The target is a lipoyl-binding domain-containing protein from the marine bacterium Alteromonas mediterranea; domains of this family typically carry a lipoyl group on a lysine. Every verdict on binding here rests on a computed score of the interface, not on a measurement, and the structures are models too.

The target's sequence: MLPEKPKPHPEPIIYETIKYPKSSKTGFFKASVVIGEKVSTGQEIGTVTDYLGNLVETLKSPVDGTVMMVNQMPAIKDDQSVMAIGVEKSE

The site combines exposed strands with nearby loops. Target residues Ile13, Ile14, Tyr15, Ile18, Met68 and Met69 give it a greasy character, Pro10 to Pro12 form a loop at one edge, and Glu16 and Lys22 add charge.

The binder is a 63-residue minibinder, and its starting sequence, the first template, is: SSAEARLSGLRLEISPDADRKTAFGLISPFLKQLMQASEGEIEKIIEEMRKELKKQNVKVELN

Here is the predicted structure of the unmutated complex.
Amino acid sequence: MLPEKPKPHPEPIIYETIKYPKSSKTGFFKASVVIGEKVSTGQEIGTVTDYLGNLVETLKSPVDGTVMMVNQMPAIKDDQSVMAIGVEKSE
Amino acid sequence: SSAEARLSGLRLEISPDADRKTAFGLISPFLKQLMQASEGEIEKIIEEMRKELKKQNVKVELN
Repeated sequence: MLPEKPKPHPEPIIYETIKYPKSSKTGFFKASVVIGEKVSTGQEIGTVTDYLGNLVETLKSPVDGTVMMVNQMPAIKDDQSVMAIGVEKSE
Repeated sequence: SSAEARLSGLRLEISPDADRKTAFGLISPFLKQLMQASEGEIEKIIEEMRKELKKQNVKVELN
């Protein structure tokens, strides 16, 4: 008779805060990371281009975290958040 | 914007029982709503977010 034993329960994942990187330029945002992806401080997370396709800004993560939202609008204005990055609790 | 200041303290706890794809599928559009919301709408959206995410074993707190 096989013993019934409880499975080990994995630990919850806690995001203590959320950061919202913002564009400083108006243009078209293209993310280089996806929802659920872990990112590191300074990692490129996307770019902003103007109407002619010229690069006007490279956006980098301000934190180590997990991508929780990517703004998928075709165009963004300056001071608009492009992403939400959840800061995972250590351990 | 004031929404961003309020939402920097948003805390999410994803239970190990939660389906991560389903949880992120709900978290993402709520966060988008919150970033586009007027100040008067924020608390209503947080309340709805908390209710919907609880169904998916995700706790939502605003610190």

In the starting model, the binder's first strand (Leu10 to Ile14) runs along the target's Ile13 to Ile18, with backbone hydrogen bonds from Leu12 to Tyr15 and from Ile14 to Ile13. The binder's second helix covers the methionines, with Phe24, Ile27, Ser28, Leu31, Lys32 and Met35 facing the target.

Trial 1 makes two substitutions: leucine 10 to isoleucine on the first strand and isoleucine 27 to valine on the second helix. Predicted affinity is essentially unchanged, and the template stays. Ile10 keeps Leu10's contact with the target's Ile18, while Val27 only grazes Met68, which Ile27 covered. Both swaps keep the side chains greasy, which probably explains the small effect.

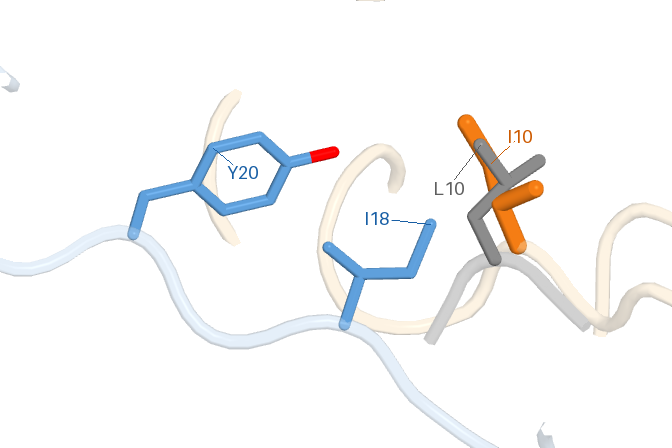
Leucine 10 to isoleucine, with the old side chain in gray, the new one in orange and the target's Ile18 and Tyr20 in blue. The close-ups each come from a single predicted structure, whose polar contacts are dashed; the text goes by what most predictions agree on, which may be fewer bonds.

Trial 2 changes leucine 7 to isoleucine on the first helix and glutamate 13 to threonine on the first strand. The pair is predicted to bind about as well as the template, which is kept. Ile7 still touches the target's Tyr20. Thr13 holds on to Ile14 but loses Pro12, and the backbone hydrogen bond from the binder's Ser8 to Thr17 disappears. The contacts alone don't show what offsets these losses.

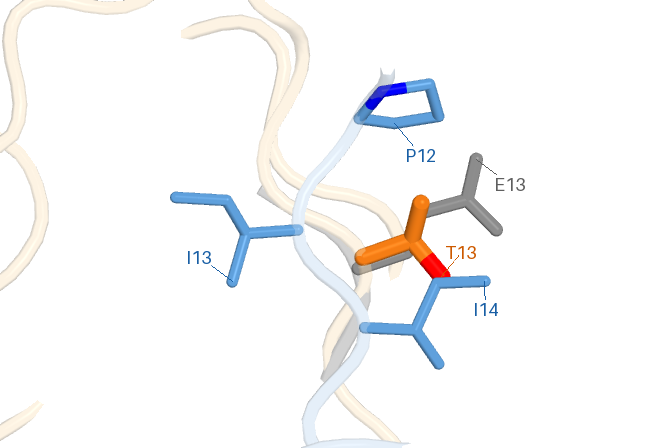
Glutamate 13 to threonine, beside the target's Pro12, Ile13 and Ile14.

Trial 3 combines glutamate 4 to glutamine on the first helix, arginine 11 to histidine on the first strand and methionine 35 to leucine on the second helix. Predicted affinity barely moves, so nothing is carried forward. Glu4 forms a salt bridge with the target's Lys22 and a hydrogen bond to Ser81; Gln4 keeps only a hydrogen bond to Lys22. His11 touches Ile14 but no longer Glu16, and Leu35 keeps Tyr20 but gives up Met69. The model seems to tolerate these thinner contacts.

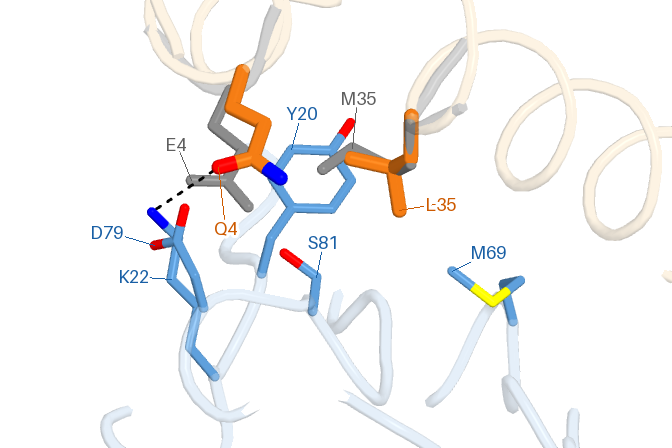
Methionine 35 to leucine and glutamate 4 to glutamine, near the target's Tyr20, Lys22, Met69, Asp79 and Ser81.

Trial 4 brings glutamate 13 to aspartate on the first strand, with leucine 31 to glutamine and lysine 32 to leucine on the second helix. Together they are expected to reduce affinity, and the template stands. Leu31 spans the target's Ile18, Met68 and Met69; Gln31 keeps only Met69 and adds a hydrogen bond to Tyr20. Leu32 still touches Met69, and Asp13 loses Pro12. A polar side chain replacing leucine among greasy residues may be part of the cost, though the three changes can't be separated.

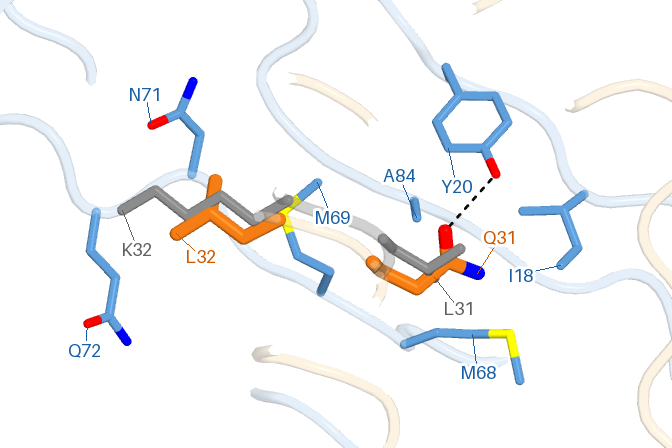
Leucine 31 to glutamine and lysine 32 to leucine, near the target's Ile18, Tyr20, Met68, Met69, Asn71, Gln72 and Ala84.

Trial 5 pairs leucine 12 to isoleucine on the first strand with arginine 20 to glutamine at the second helix. The prediction is again close to level, and the template is retained. Ile12 keeps its backbone pairing with the target's Tyr15 and its side-chain contact there, but drops Met68. Gln20 only skims Ile13, which Arg20 touched more fully. Isoleucine is as greasy as leucine, so a mild effect at position 12 is plausible.

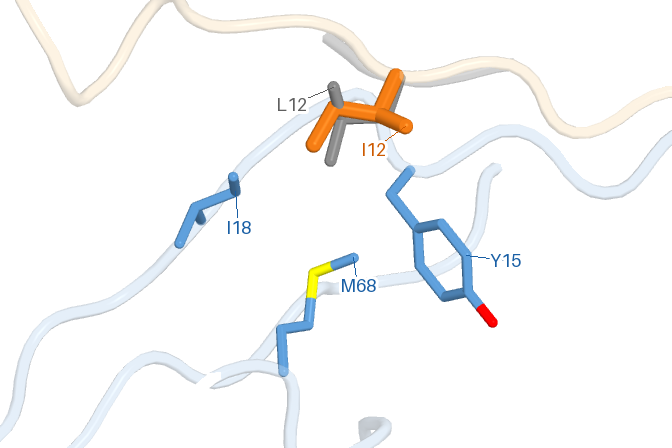
Leucine 12 to isoleucine, beside the target's Tyr15, Ile18 and Met68.

Trial 6 introduces three larger or greasier side chains: glutamate 13 to leucine and isoleucine 14 to tryptophan on the first strand, and serine 28 to isoleucine on the second helix. This set is predicted to impair binding severely, and it is dropped. In the template, Glu13 touches the target's Pro12 and Ile14, Ile14 touches Tyr15, and Ser28 sits on Met69. The new complex is not modelled with any confidence, so its contacts can't be read. Added bulk is a possible cause, but no single change can be blamed.

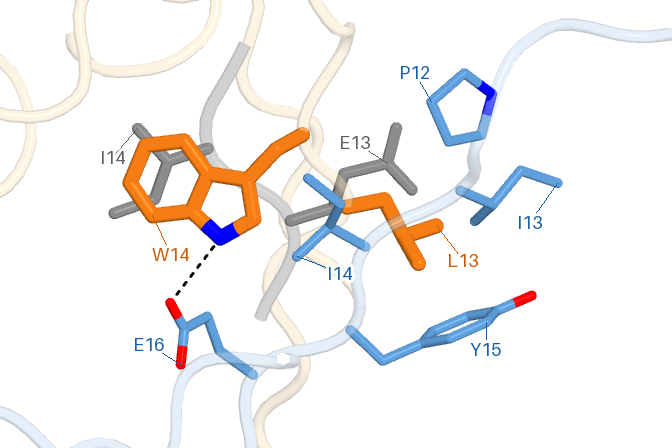
Isoleucine 14 to tryptophan and glutamate 13 to leucine, around the target's Pro12, Ile13, Ile14, Tyr15 and Glu16.

Trial 7 converts leucine 7 to phenylalanine, leucine 12 to phenylalanine and serine 28 to lysine. Predicted affinity is far lower, and the template remains. The starting side chains meet the target's Tyr20 (Leu7), Tyr15 and Met68 (Leu12), and Met69 (Ser28). Once more the model finds no reliable placement for the binder. Two larger aromatics and a long charged chain may be hard to fit, but their separate effects are unknown.

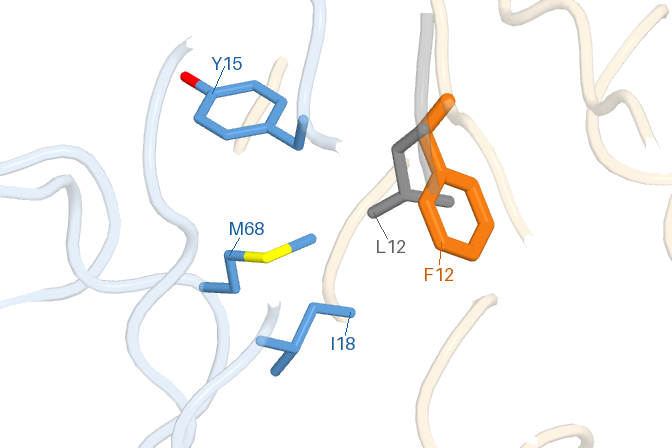
Leucine 12 to phenylalanine, beside the target's Tyr15, Ile18 and Met68.

Trial 8 makes two substitutions on the first strand, leucine 12 to isoleucine and isoleucine 14 to valine. Predicted affinity is higher, and both join the template. Ile12 and Val14 keep their backbone hydrogen bonds with the target's Tyr15 and Ile13, and both still touch Tyr15. Contacts are lost elsewhere, including Leu31 with Ile18, so the contact picture doesn't account for the gain.

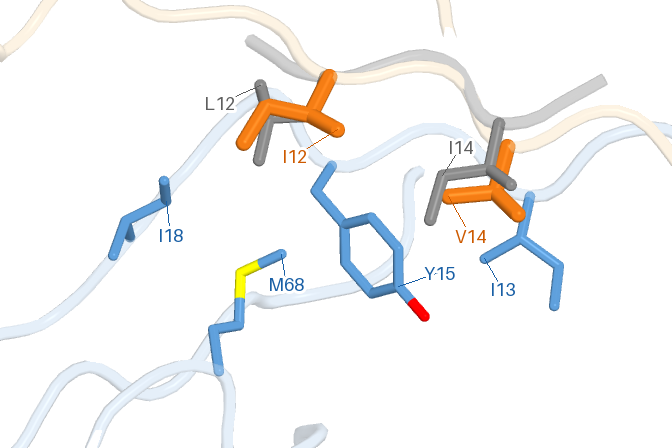
Leucine 12 to isoleucine and isoleucine 14 to valine, with the target's Ile13, Tyr15, Ile18 and Met68.

Trial 9 alters two neighbors on the second helix: serine 28 to leucine and leucine 31 to methionine. The pair is expected to reduce affinity sharply, leaving the template as it was. Ser28 touches the target's Met69, and Leu31 touches Met68 and Met69. The new pose is too uncertain to interpret. Leu28 is much larger than serine, which may crowd this surface, but Met31 could also contribute.

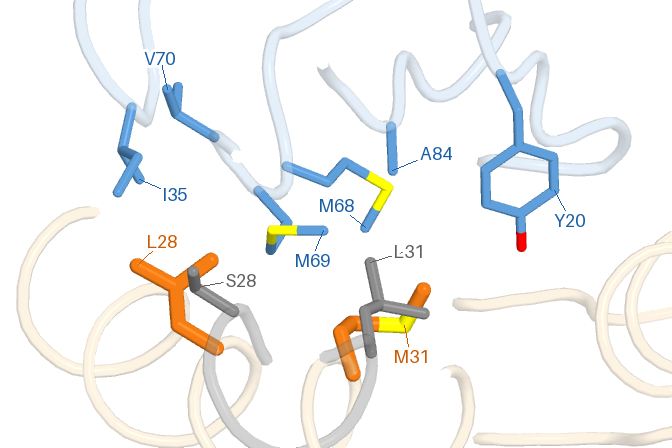
Serine 28 to leucine and leucine 31 to methionine, near the target's Tyr20, Ile35, Met68, Met69, Val70 and Ala84.

Trial 10 replaces arginine 11 with isoleucine, serine 28 with tyrosine and lysine 32 with leucine. Binding is predicted to be much weaker, and the set is not kept. Arg11 forms a salt bridge with the target's Glu16 in the template; Ile11 cannot, and makes only slight contacts. Tyr28 still touches Met69, Leu32 has no steady partner, and Ile27 and Leu31 both lose Met68. The lost charge pairing is one likely contributor among several.

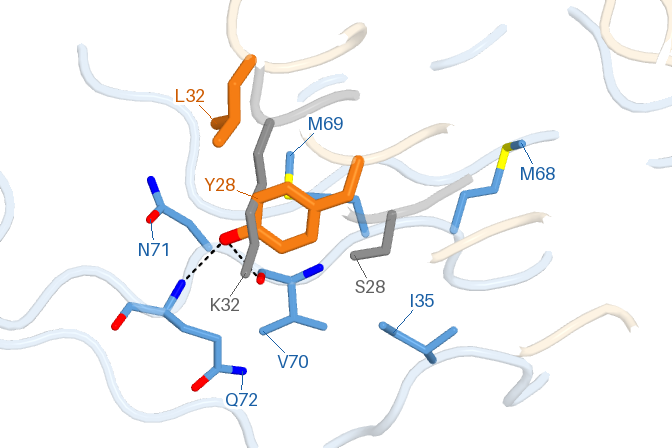
Serine 28 to tyrosine and lysine 32 to leucine, near the target's Ile35, Met68, Met69, Val70, Asn71 and Gln72.

Trial 11 takes valine 14 back to isoleucine and changes phenylalanine 24 to tyrosine and lysine 32 to threonine. The trio is predicted to improve binding, and all three enter the template. Tyr24 keeps every contact of Phe24, with the target's Tyr15, Ile35, Gly36, Thr66 and Met68, and adds a hydrogen bond to Tyr15. Thr32 hardly reaches Met69, while Ile14 keeps its backbone bond to Ile13. Tyrosine's hydroxyl, which phenylalanine lacks, plausibly helps, though the trial doesn't isolate it.

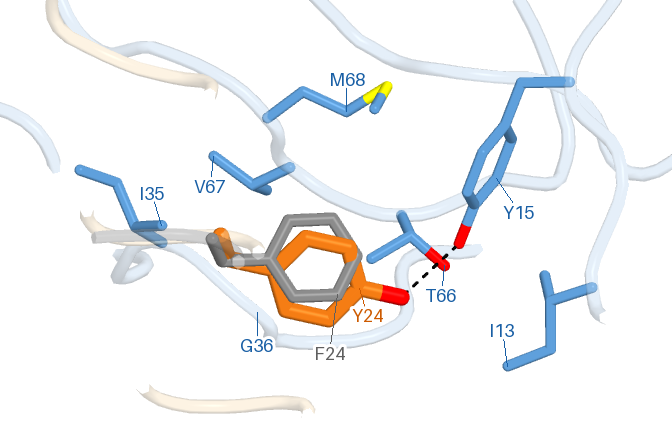
Phenylalanine 24 to tyrosine, amid the target's Ile13, Tyr15, Ile35, Gly36, Thr66, Val67 and Met68.

Trial 12 turns lysine 44 into arginine on the third helix and glutamate 61 into serine on the second strand. Predicted affinity is higher, and both are carried forward. Neither position has a steady contact with the target before or after, so the interface offers no explanation.

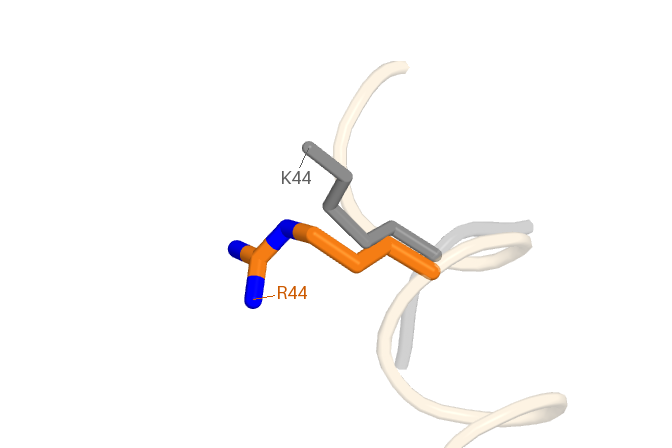
Lysine 44 to arginine, with no target residue close enough to be drawn.

Trial 13 swaps glutamate 4 for isoleucine, glutamate 13 for valine and lysine 59 for isoleucine. The result is a lower predicted affinity, so the template holds. Ile4 still touches the target's Tyr20, Val13 keeps Ile14 but not Pro12, and position 59, on the second strand, has no steady contact either way. Arg11 also loses Ile14. Three charged residues become greasy at once, which may hurt, but the contacts don't show which matters.

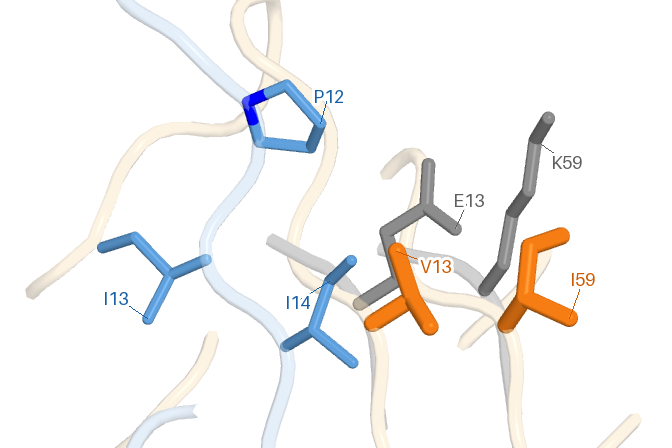
Glutamate 13 to valine and lysine 59 to isoleucine, with the target's Pro12, Ile13 and Ile14.

Trial 14 joins serine 2 to proline, in the loop at the start of the chain, with glutamate 13 to valine. It is predicted to impair binding, and neither change is adopted. Position 2 has no steady contact before or after. Val13 again keeps the target's Ile14 and loses Pro12. Several contacts appear elsewhere, including a salt bridge from Glu4 to Lys22, yet they don't rescue the prediction.

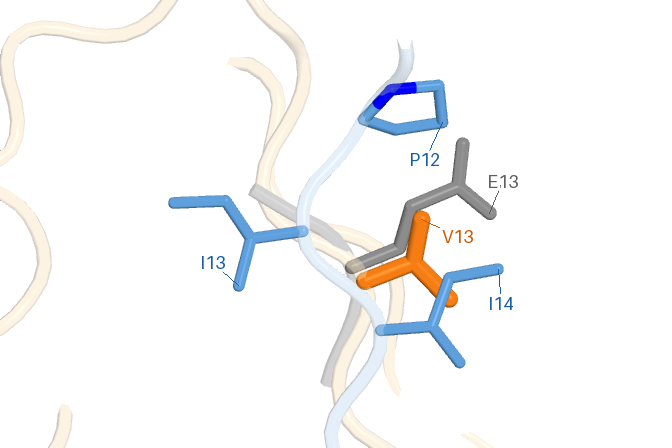
Glutamate 13 to valine, beside the target's Pro12, Ile13 and Ile14.

Trial 15 sets glutamate 4 to glycine, proline 16 to glutamate and threonine 32 to phenylalanine. Predicted affinity is lower, and the template is unchanged. Gly4, with no side chain to offer, loses the target's Tyr20. Glu16 on the binder keeps Glu11 but not Pro10 or Pro12, and sets two negative charges close together, a plausible penalty. Phe32 gains Met69, Asn71 and Met73, which evidently doesn't compensate.

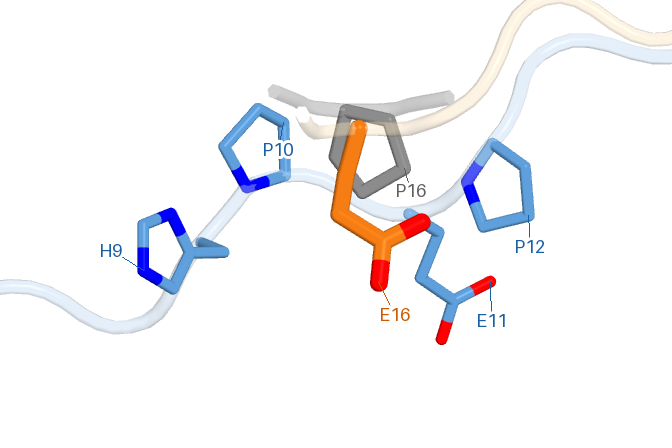
Proline 16 to glutamate, near the target's His9, Pro10, Glu11 and Pro12.

Trial 16 substitutes glutamate 13 with arginine, isoleucine 14 with arginine and proline 16 with serine. The set is expected to reduce affinity greatly, and it is set aside. The whole pose shifts: Arg14 only brushes the target, Ser16 loses the proline-rich loop, and both Arg11's salt bridge to Glu16 and Ile12's backbone bond to Tyr15 vanish. Placing two positive charges beside greasy residues is a likely problem, though the loss of Pro16 is mixed in.

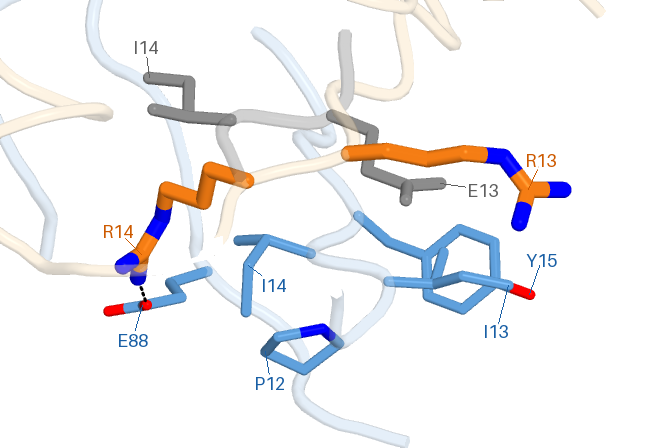
Isoleucine 14 to arginine and glutamate 13 to arginine, near the target's Pro12, Ile13, Ile14, Tyr15 and Glu88.

The best design overall is the one from trial 12. It differs from the start by Ile12, Tyr24, Thr32, Arg44 and Ser61, and its predicted affinity is much higher than the start's. Its sequence: SSAEARLSGLRIEISPDADRKTAYGLISPFLTQLMQASEGEIERIIEEMRKELKKQNVKVSLN

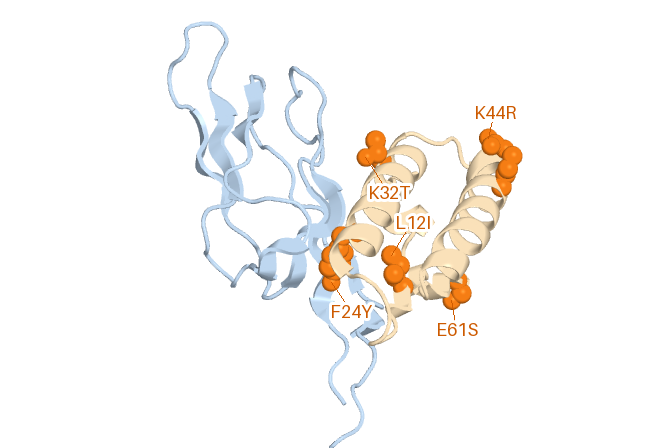
The whole final complex, target in pale blue and binder in pale orange, with the side chains that differ from the start as orange spheres.

What this target wants, as far as the predictions go, is a greasy strand and helix with a few well-placed polar groups. On the strand, they favor medium-sized aliphatic side chains at 12 and 14, where isoleucine serves well; sets with phenylalanine at 12, or tryptophan or arginine at 14, fare far worse. Position 11 suits arginine, facing the target's Glu16, though histidine is tolerated in one mixed set. Glutamate at 13 is the safest choice: threonine comes out level, and every set with aspartate, valine, leucine or arginine does worse.

On the second helix, the predictions favor tyrosine at 24, leucine at 31 and small serine at 28, since every set that enlarges 28 falls far behind. Threonine at 32 belongs to an improved set, while sets with leucine or phenylalanine there lose ground. Proline at 16 fits the target's Pro10 to Pro12 loop, and both sets that replace it score lower. Most of these changes came in groups, so each lesson is a lead to test singly, and the gain from positions 44 and 61 is a reminder that contacts don't explain everything.